# Nanobody designs against a Hyellaceae response regulator

The target was a two-component system response regulator from Hyellaceae, possibly a single domain of the protein.

Target sequence: MKNLLIVEDSFIDLNNFIPLFLRKGFNVLITRSGAEALRIIENSPPDIILLDVILPDISGFNVCQRLKQKAATKNIPVVICSIRKSEIEQFWGLKIGANAYLTKPVGQENLVNTIDRLVA

Starting nanobody sequence: QVQLVESGGGSVQAGGSLRLSCAASGYTSGLSAMGWFRQAPGKEREGVAALDLDTGSTYYADSVKGRFTVSLDNAKNTVYLQMNSLKPEDTALYYCAAILRRGSGGGGSSATEYWGQGTQVTVSA

In silico complex, binder last:
Amino acid sequence: MKNLLIVEDSFIDLNNFIPLFLRKGFNVLITRSGAEALRIIENSPPDIILLDVILPDISGFNVCQRLKQKAATKNIPVVICSIRKSEIEQFWGLKIGANAYLTKPVGQENLVNTIDRLVA
Amino acid sequence: QVQLVESGGGSVQAGGSLRLSCAASGYTSGLSAMGWFRQAPGKEREGVAALDLDTGSTYYADSVKGRFTVSLDNAKNTVYLQMNSLKPEDTALYYCAAILRRGSGGGGSSATEYWGQGTQVTVSA
């Protein structure tokens, strides 16, 4: 059973994501803040992270950058999921180290396929 | 320490042209990307153009495609933004940003983002 951490402060998006990944057999953990996400990941590293860019305290790009800088966490796949669909933002996110970048609204099939591919 | 120095901003009438420069220095691992972002008063910062320094690929905001061109002078580690057919809505503070290449033997450096202080572009109707 794989551990998925969702870092997301939108109740609408959480309500869409949680049932989807529970049905796929993930153990799902949730946080709504980037700082709390970093603490959780350091204490109990997940198998994969679904990460919003827009968070109340720090950006998801900053979270991703910090994870990819540390040996203990750099190999954890990070999927960014954001309302920002500009090709520059997608390119930039991947260059910072995200393993995938998905734009909201995200199709459930695309989201699941991306997560399954990266956690395999 | 990585430094990004923008230059070339100024005032121009609509339809005119400007060329921005961003010189990068103070890094040991090389850069993997450079780009231009802008922020107009009362608006969020947005991406304008970016260059993948590993592949040479370029990326543009839809609002500037066909008018702006990003390019690189490898010898000087300087990226340029050629801005043609300028419109009043292009008025903004333009920032250069860069991503340092992930650490390959460089003291624990990894993909790290750096920003310049910005250069003002003002386009009069």

The site was mostly helical, with the target's hydrophobic Ile88, Phe91, Trp92 and Ile96 bordered by Gln65, Gln69, Arg84, Glu87 and Lys95. The nanobody met it with all three CDRs and part of its framework. Numbering runs sequentially along each chain and follows no antibody scheme.

All structures and outcomes here were computer predictions, not laboratory measurements. Each design was made from, and compared with, the best one so far, called the parent.

## 1. R102F and S110G

The interaction made by the R102F/S110G variant was predicted to keep the parent's strength. In CDR3, Arg102 had only grazed the target's Leu94 and Gly97, and phenylalanine found no lasting contact. Ser110 had rested against the target's Gln69, whereas glycine made a backbone-to-backbone hydrogen bond with the target's Lys68. Neither original side chain seemed essential, and the parent stayed.

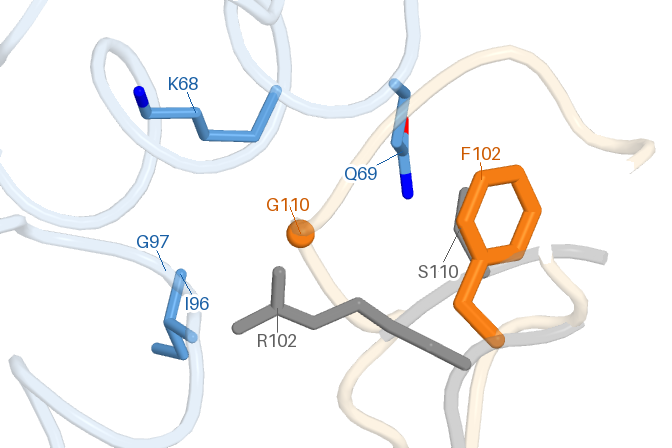
S110G and R102F near the target's Lys68, Gln69, Ile96 and Gly97, with the old binder laid onto the new pose (old side chains gray, new orange, target residues blue). Here and below, any dashes link polar atoms that lie close in one sampled model; the text follows the consensus of the predictions, so the two can differ.

## 2. G35Y and S110G

Variant G35Y/S110G behaved in the model as a severely compromised binder. Gly35 in CDR1 had lain just within reach of the target's Trp92, and Ser110 against its Gln69, but the variant could not be placed reliably. Since design 1 had tolerated S110G, the likelier cause was a tyrosine too bulky for position 35. The pair was dropped.

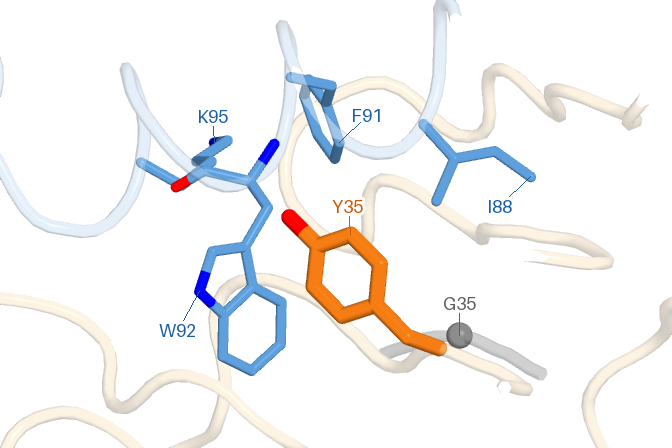
G35Y beside the target's Ile88, Phe91, Trp92 and Lys95.

## 3. S32R and Y59W

The binder with S32R and Y59W was expected to bind far less avidly than the parent and was discarded. The backbone of Ser32 in CDR1 had hydrogen-bonded to the target's Lys95, while Tyr59 in CDR2 had covered its Glu87, Ile88 and Phe91. No trustworthy pose emerged. Arginine may have been repelled by the lysine, or tryptophan may have been too large.

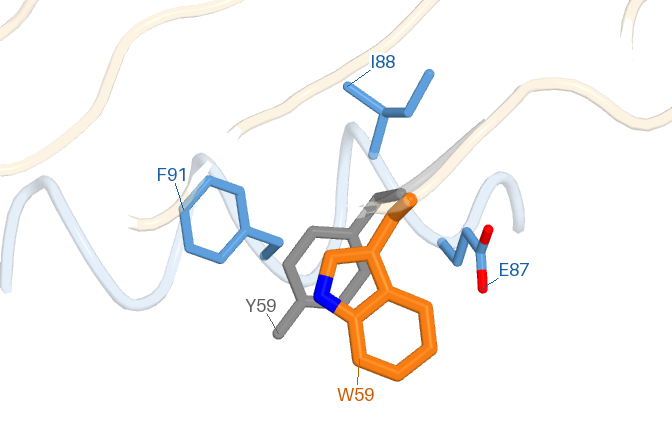
Y59W by the target's Glu87, Ile88 and Phe91, with the variant laid onto the parent's pose.

## 4. D52Q and R102G

The D52Q/R102G variant lost predicted affinity and was set aside. Asp52 in CDR2 had touched the target's Phe91 and formed a salt bridge with its Lys95. Neutral glutamine instead lay against the target's Trp92, in a different binding pose, and Gly102 made no stable contact. As Arg102 had been peripheral, the missing salt bridge was the more plausible explanation.

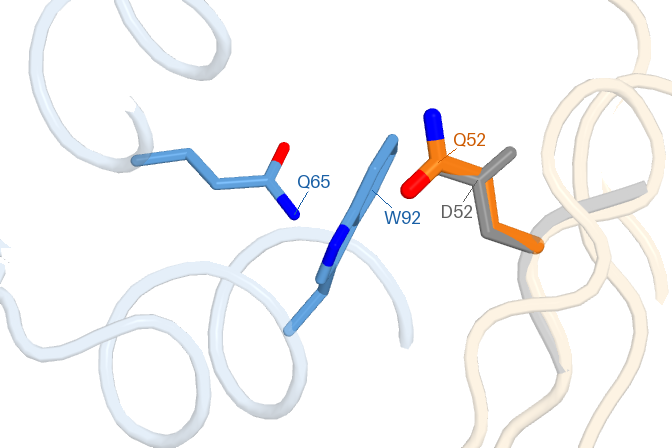
D52Q with the target's Gln65 and Trp92, the old binder laid onto the new pose.

## 5. L51V and D54G

The prediction for L51V with D54G was a major setback, leaving the parent in place. In CDR2, Leu51 had brushed the target's Phe91, and Asp54 had paired with its Lys95. Neither replacement held a contact, and the pose shifted. This again suggested that the lysine needed acidic partners, although valine or a more flexible glycine could also have unsettled the loop.

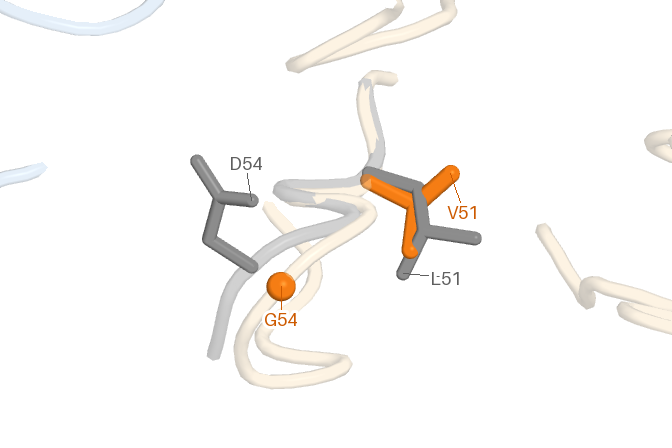
D54G and L51V, with the old binder laid onto the new pose and no target residue near enough to draw.

## 6. D54E and E113S

The interaction made by the D54E/E113S variant had about the parent's computed strength. Glu54 preserved the salt bridge to the target's Lys95, suggesting that charge mattered more than length there. In CDR3, Ser113 kept the backbone hydrogen bond to the target's Gln65 and exchanged the glutamate's bond to Trp92 for one to Gln65. The binder's Ala33 slipped off the target's Lys95. The parent was retained.

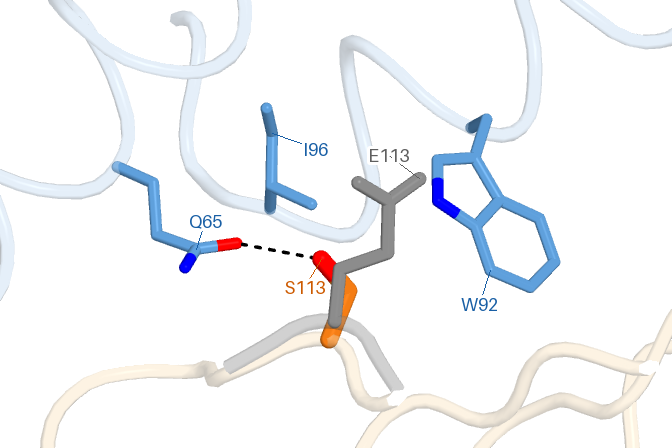
E113S among the target's Gln65, Trp92 and Ile96.

## 7. S32V and E113T

Variant S32V/E113T was modelled as an improved binder and became the parent. Val32 traded serine's backbone hydrogen bond for packing against the target's Lys95, whose long hydrocarbon stem can suit a nonpolar neighbour. Thr113 kept glutamate's hydrogen bonding to the target's Gln65 and Trp92, added a side-chain bond to Gln65 and nestled against Trp92. The binder's Arg45 backbone reached the target's Arg84, while Ala33 left the lysine. Either replacement could have supplied the gain.

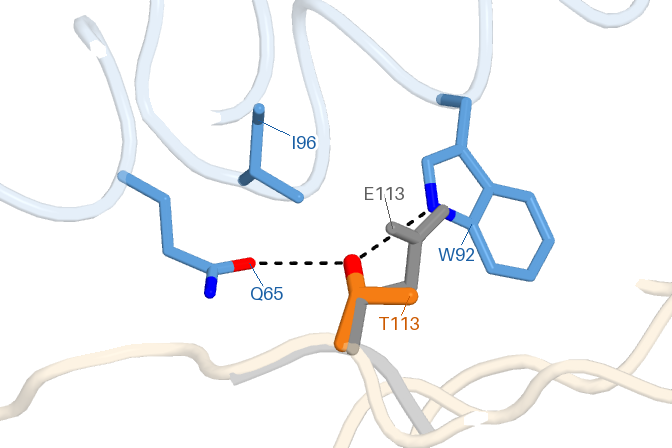
E113T next to the target's Gln65, Trp92 and Ile96.

## 8. I99V and A111I

The binder with I99V and A111I was predicted to bind more avidly than the parent, and both CDR3 replacements were carried forward. The shorter Val99 stayed on the target's Trp92 and Ile96 but released its Lys95, which the binder's Ala33 regained while leaving Trp92. Ile111 met the target's Ile96, as alanine had, and added a backbone-to-backbone hydrogen bond with its Lys68. Shifting bulk between these positions may have seated the loop better, despite losing the Arg45 bond.

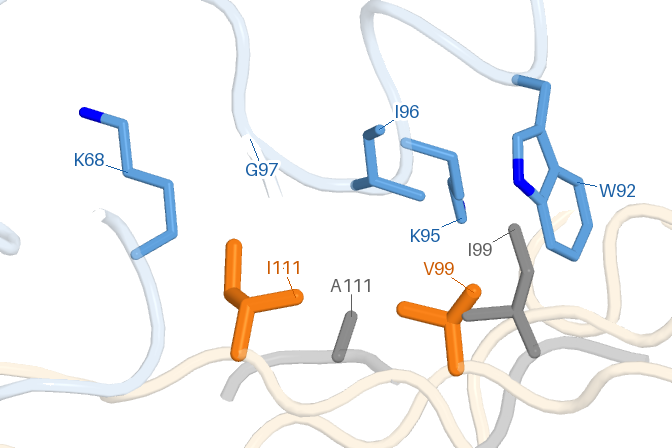
A111I and I99V with the target's Lys68, Trp92, Lys95, Ile96 and Gly97.

## 9. A33D and D52W

The A33D/D52W variant lost much of its predicted affinity and was rejected. Ala33 in CDR1 and Asp52 had both engaged the target's Phe91 and Lys95, and no dependable pose remained. Aspartate at 33 may have buried a charge against the aromatic ring, while tryptophan at 52 removed a salt-bridging group and added considerable bulk.

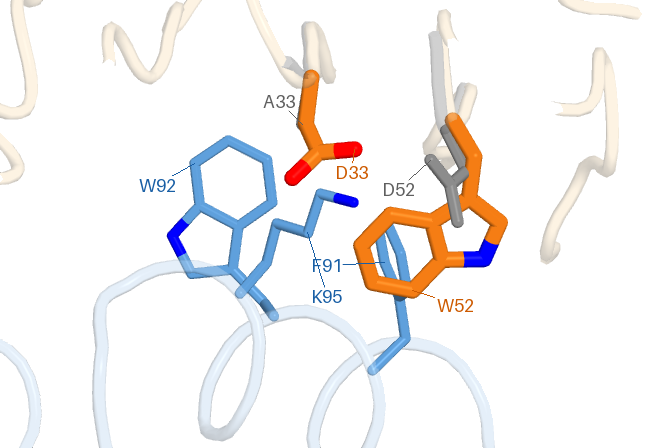
D52W and A33D by the target's Phe91, Trp92 and Lys95, with the variant laid onto the parent's pose.

## 10. G35L and T112R

In summary, G35L with T112R was a predicted setback and was not kept. Unlike glycine, Leu35 pressed against the target's Phe91 and Trp92, but the binder's Ala50 and Ala97 lost Trp92, and its Tyr59 lost the target's Ile88. In CDR3, Arg112 only skimmed the target's Gln69, where threonine had packed. Although the binder's Thr113 and Trp115 gained contacts, leucine may have wedged the surfaces apart, echoing design 2.

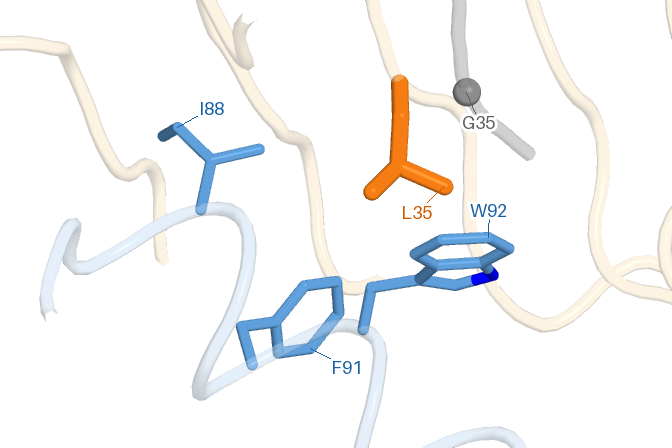
G35L against the target's Ile88, Phe91 and Trp92.

## 11. D52Q and I111V

The interaction made by the D52Q/I111V variant was computed to be far weaker than the parent's, and the design was dropped. Asp52 had bridged to the target's Lys95, and Ile111 had held its Lys68 and Ile96. The variant had no reliable placement. Every design lacking Asp52 had fared poorly, pointing to its charge, though the smaller valine may have contributed.

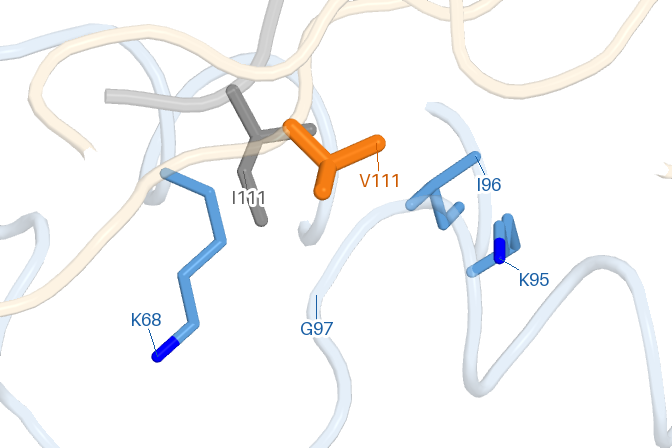
I111V near the target's Lys68, Lys95, Ile96 and Gly97, with the variant laid onto the parent's pose.

## 12. Y59F and G108R

Variant Y59F/G108R behaved as the parent's equivalent in the prediction and did not displace it. Phe59 covered the target's Glu87, Ile88 and Phe91 just as tyrosine had, so the hydroxyl appeared dispensable. In CDR3, Arg108 kept glycine's backbone hydrogen bond to the target's Lys74 and leaned on its Asn75. The binder's Ser110 also bonded to that lysine, with no net benefit.

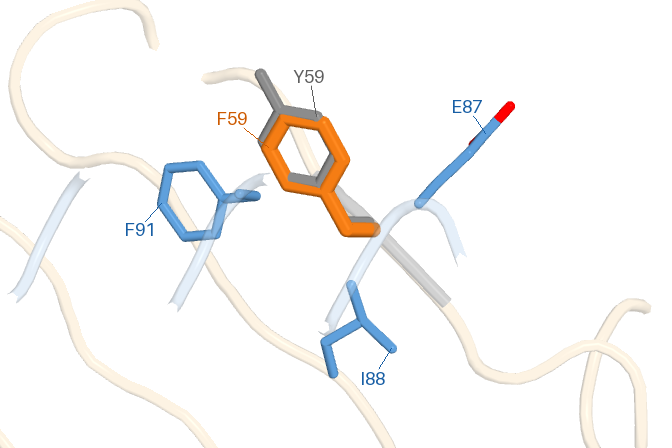
Y59F over the target's Glu87, Ile88 and Phe91.

## 13. S109P and S110I

The binder with S109P and S110I was expected to bind more avidly than the parent and succeeded it. Ile110 packed against the target's Gln69 and Lys74, which serine had merely brushed. Pro109, like the serine before it, made only glancing contact, but may have stiffened this glycine-rich stretch of CDR3. The binder's Gly108 gained a backbone hydrogen bond to the target's Asn75. The two replacements' contributions could not be separated.

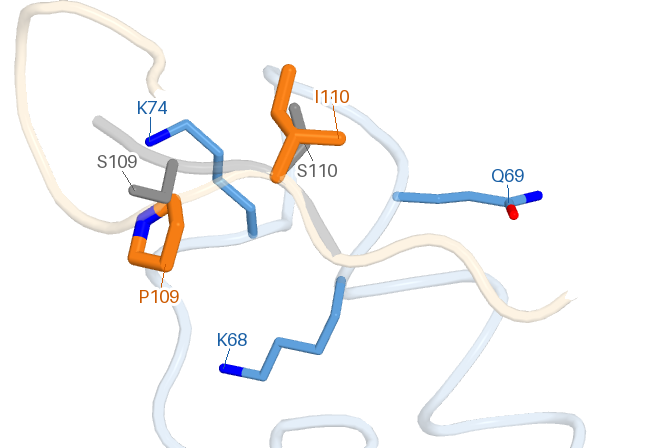
S110I and S109P beside the target's Lys68, Gln69 and Lys74.

## 14. V32S and S104G

The V32S/S104G variant suffered a large loss of modelled affinity and was abandoned. Ser32 hydrogen-bonded to the target's Lys95 through both backbone and side chain, in place of valine's packing. In CDR3, Gly104 gave up serine's hydrogen bond to the target's Lys74. The new polar bonds evidently did not make up for what was removed.

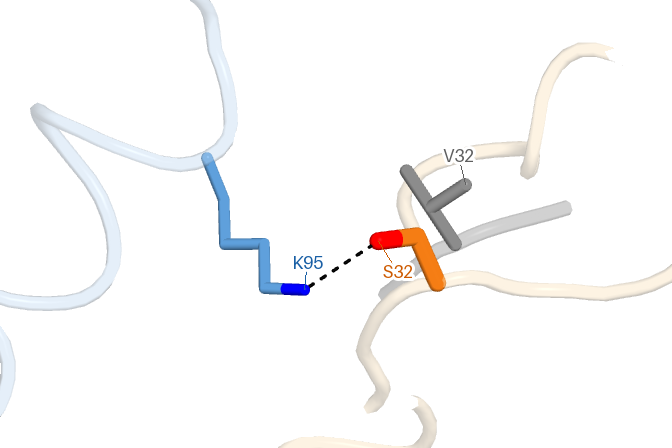
V32S next to the target's Lys95.

## 15. M34F and S104G

For M34F with S104G, the predicted change was neutral, so the parent stood. Phe34 in CDR1 remained at the fringe of the target's Trp92, like methionine, while the binder's Ala50 lost that contact. Gly104 again lacked the bond to the target's Lys74. This tolerance implied that the loss in design 14 owed more to removing Val32.

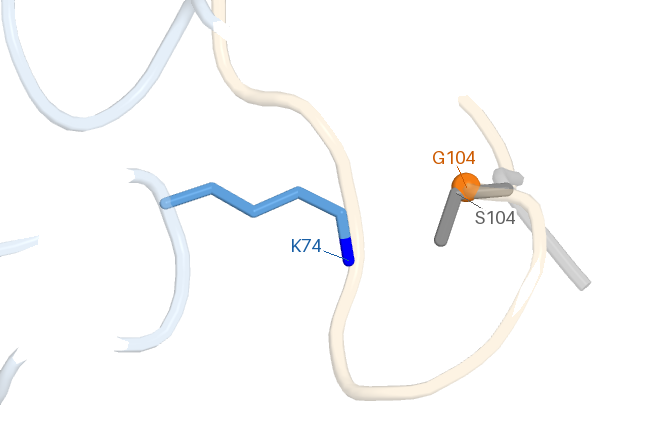
S104G near the target's Lys74.

## 16. A97S and I111G

The interaction made by the A97S/I111G variant was predicted to be much weaker than the parent's, and neither replacement was kept. Ser97 in CDR3 still met the target's Trp92, though with a more polar side chain than alanine's. Gly111 lost the backbone bond to the target's Lys68 and scarcely reached its Ile96. The binder's Ser104 and Gly108 released the target's Lys74, and Val32 left its Lys95. Removing isoleucine may have unmoored the loop.

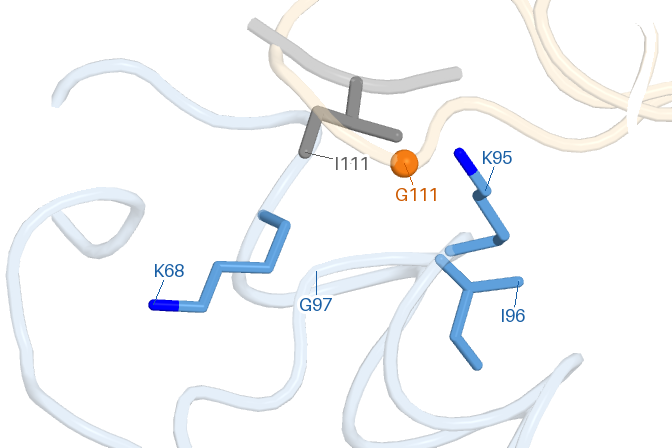
I111G with the target's Lys68, Lys95, Ile96 and Gly97.

## What this target wants from a binder

The best overall was design 13, carrying S32V, I99V, S109P, S110I, A111I and E113T. It had a confidently modelled interface and was predicted to bind far better than the starting nanobody.

Final sequence: QVQLVESGGGSVQAGGSLRLSCAASGYTSGLVAMGWFRQAPGKEREGVAALDLDTGSTYYADSVKGRFTVSLDNAKNTVYLQMNSLKPEDTALYYCAAVLRRGSGGGGPIITTYWGQGTQVTVSA

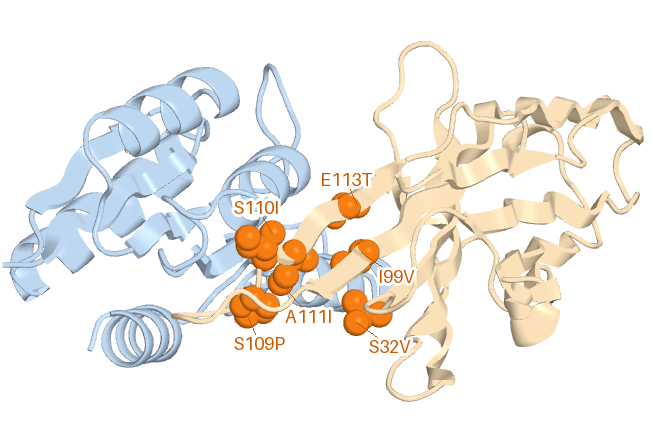
The whole final complex, with the target pale blue, the binder pale orange and side chains that differ from the start as orange spheres.

The predictions favored small binder residues around the target's Phe91 and Trp92, namely Ala33, Gly35, Ala50 and Ala97, flanked by aromatic Phe37 and tyrosine or phenylalanine at 59. The target's Lys95 was best served by aspartate at 52, either acid at 54 and nonpolar valine at 32. The binder's framework Glu44 and Lys65 supplied salt bridges to the target's Arg84 and Glu87, though neither was varied.

In CDR3, the favored arrangement put Val99 and Ile111 on the target's Ile96, Ile110 on its Gln69 and Lys74, and Thr113 on its Gln65. Pro109 preceded the isoleucines, and backbone hydrogen bonds reached the target's Lys68, Lys74 and Asn75.

The predictions argued against bulk at 35, losing either CDR2 acid, serine or arginine at 32, and shrinking Ile111. Because all replacements came in pairs, these preferences remain inferences.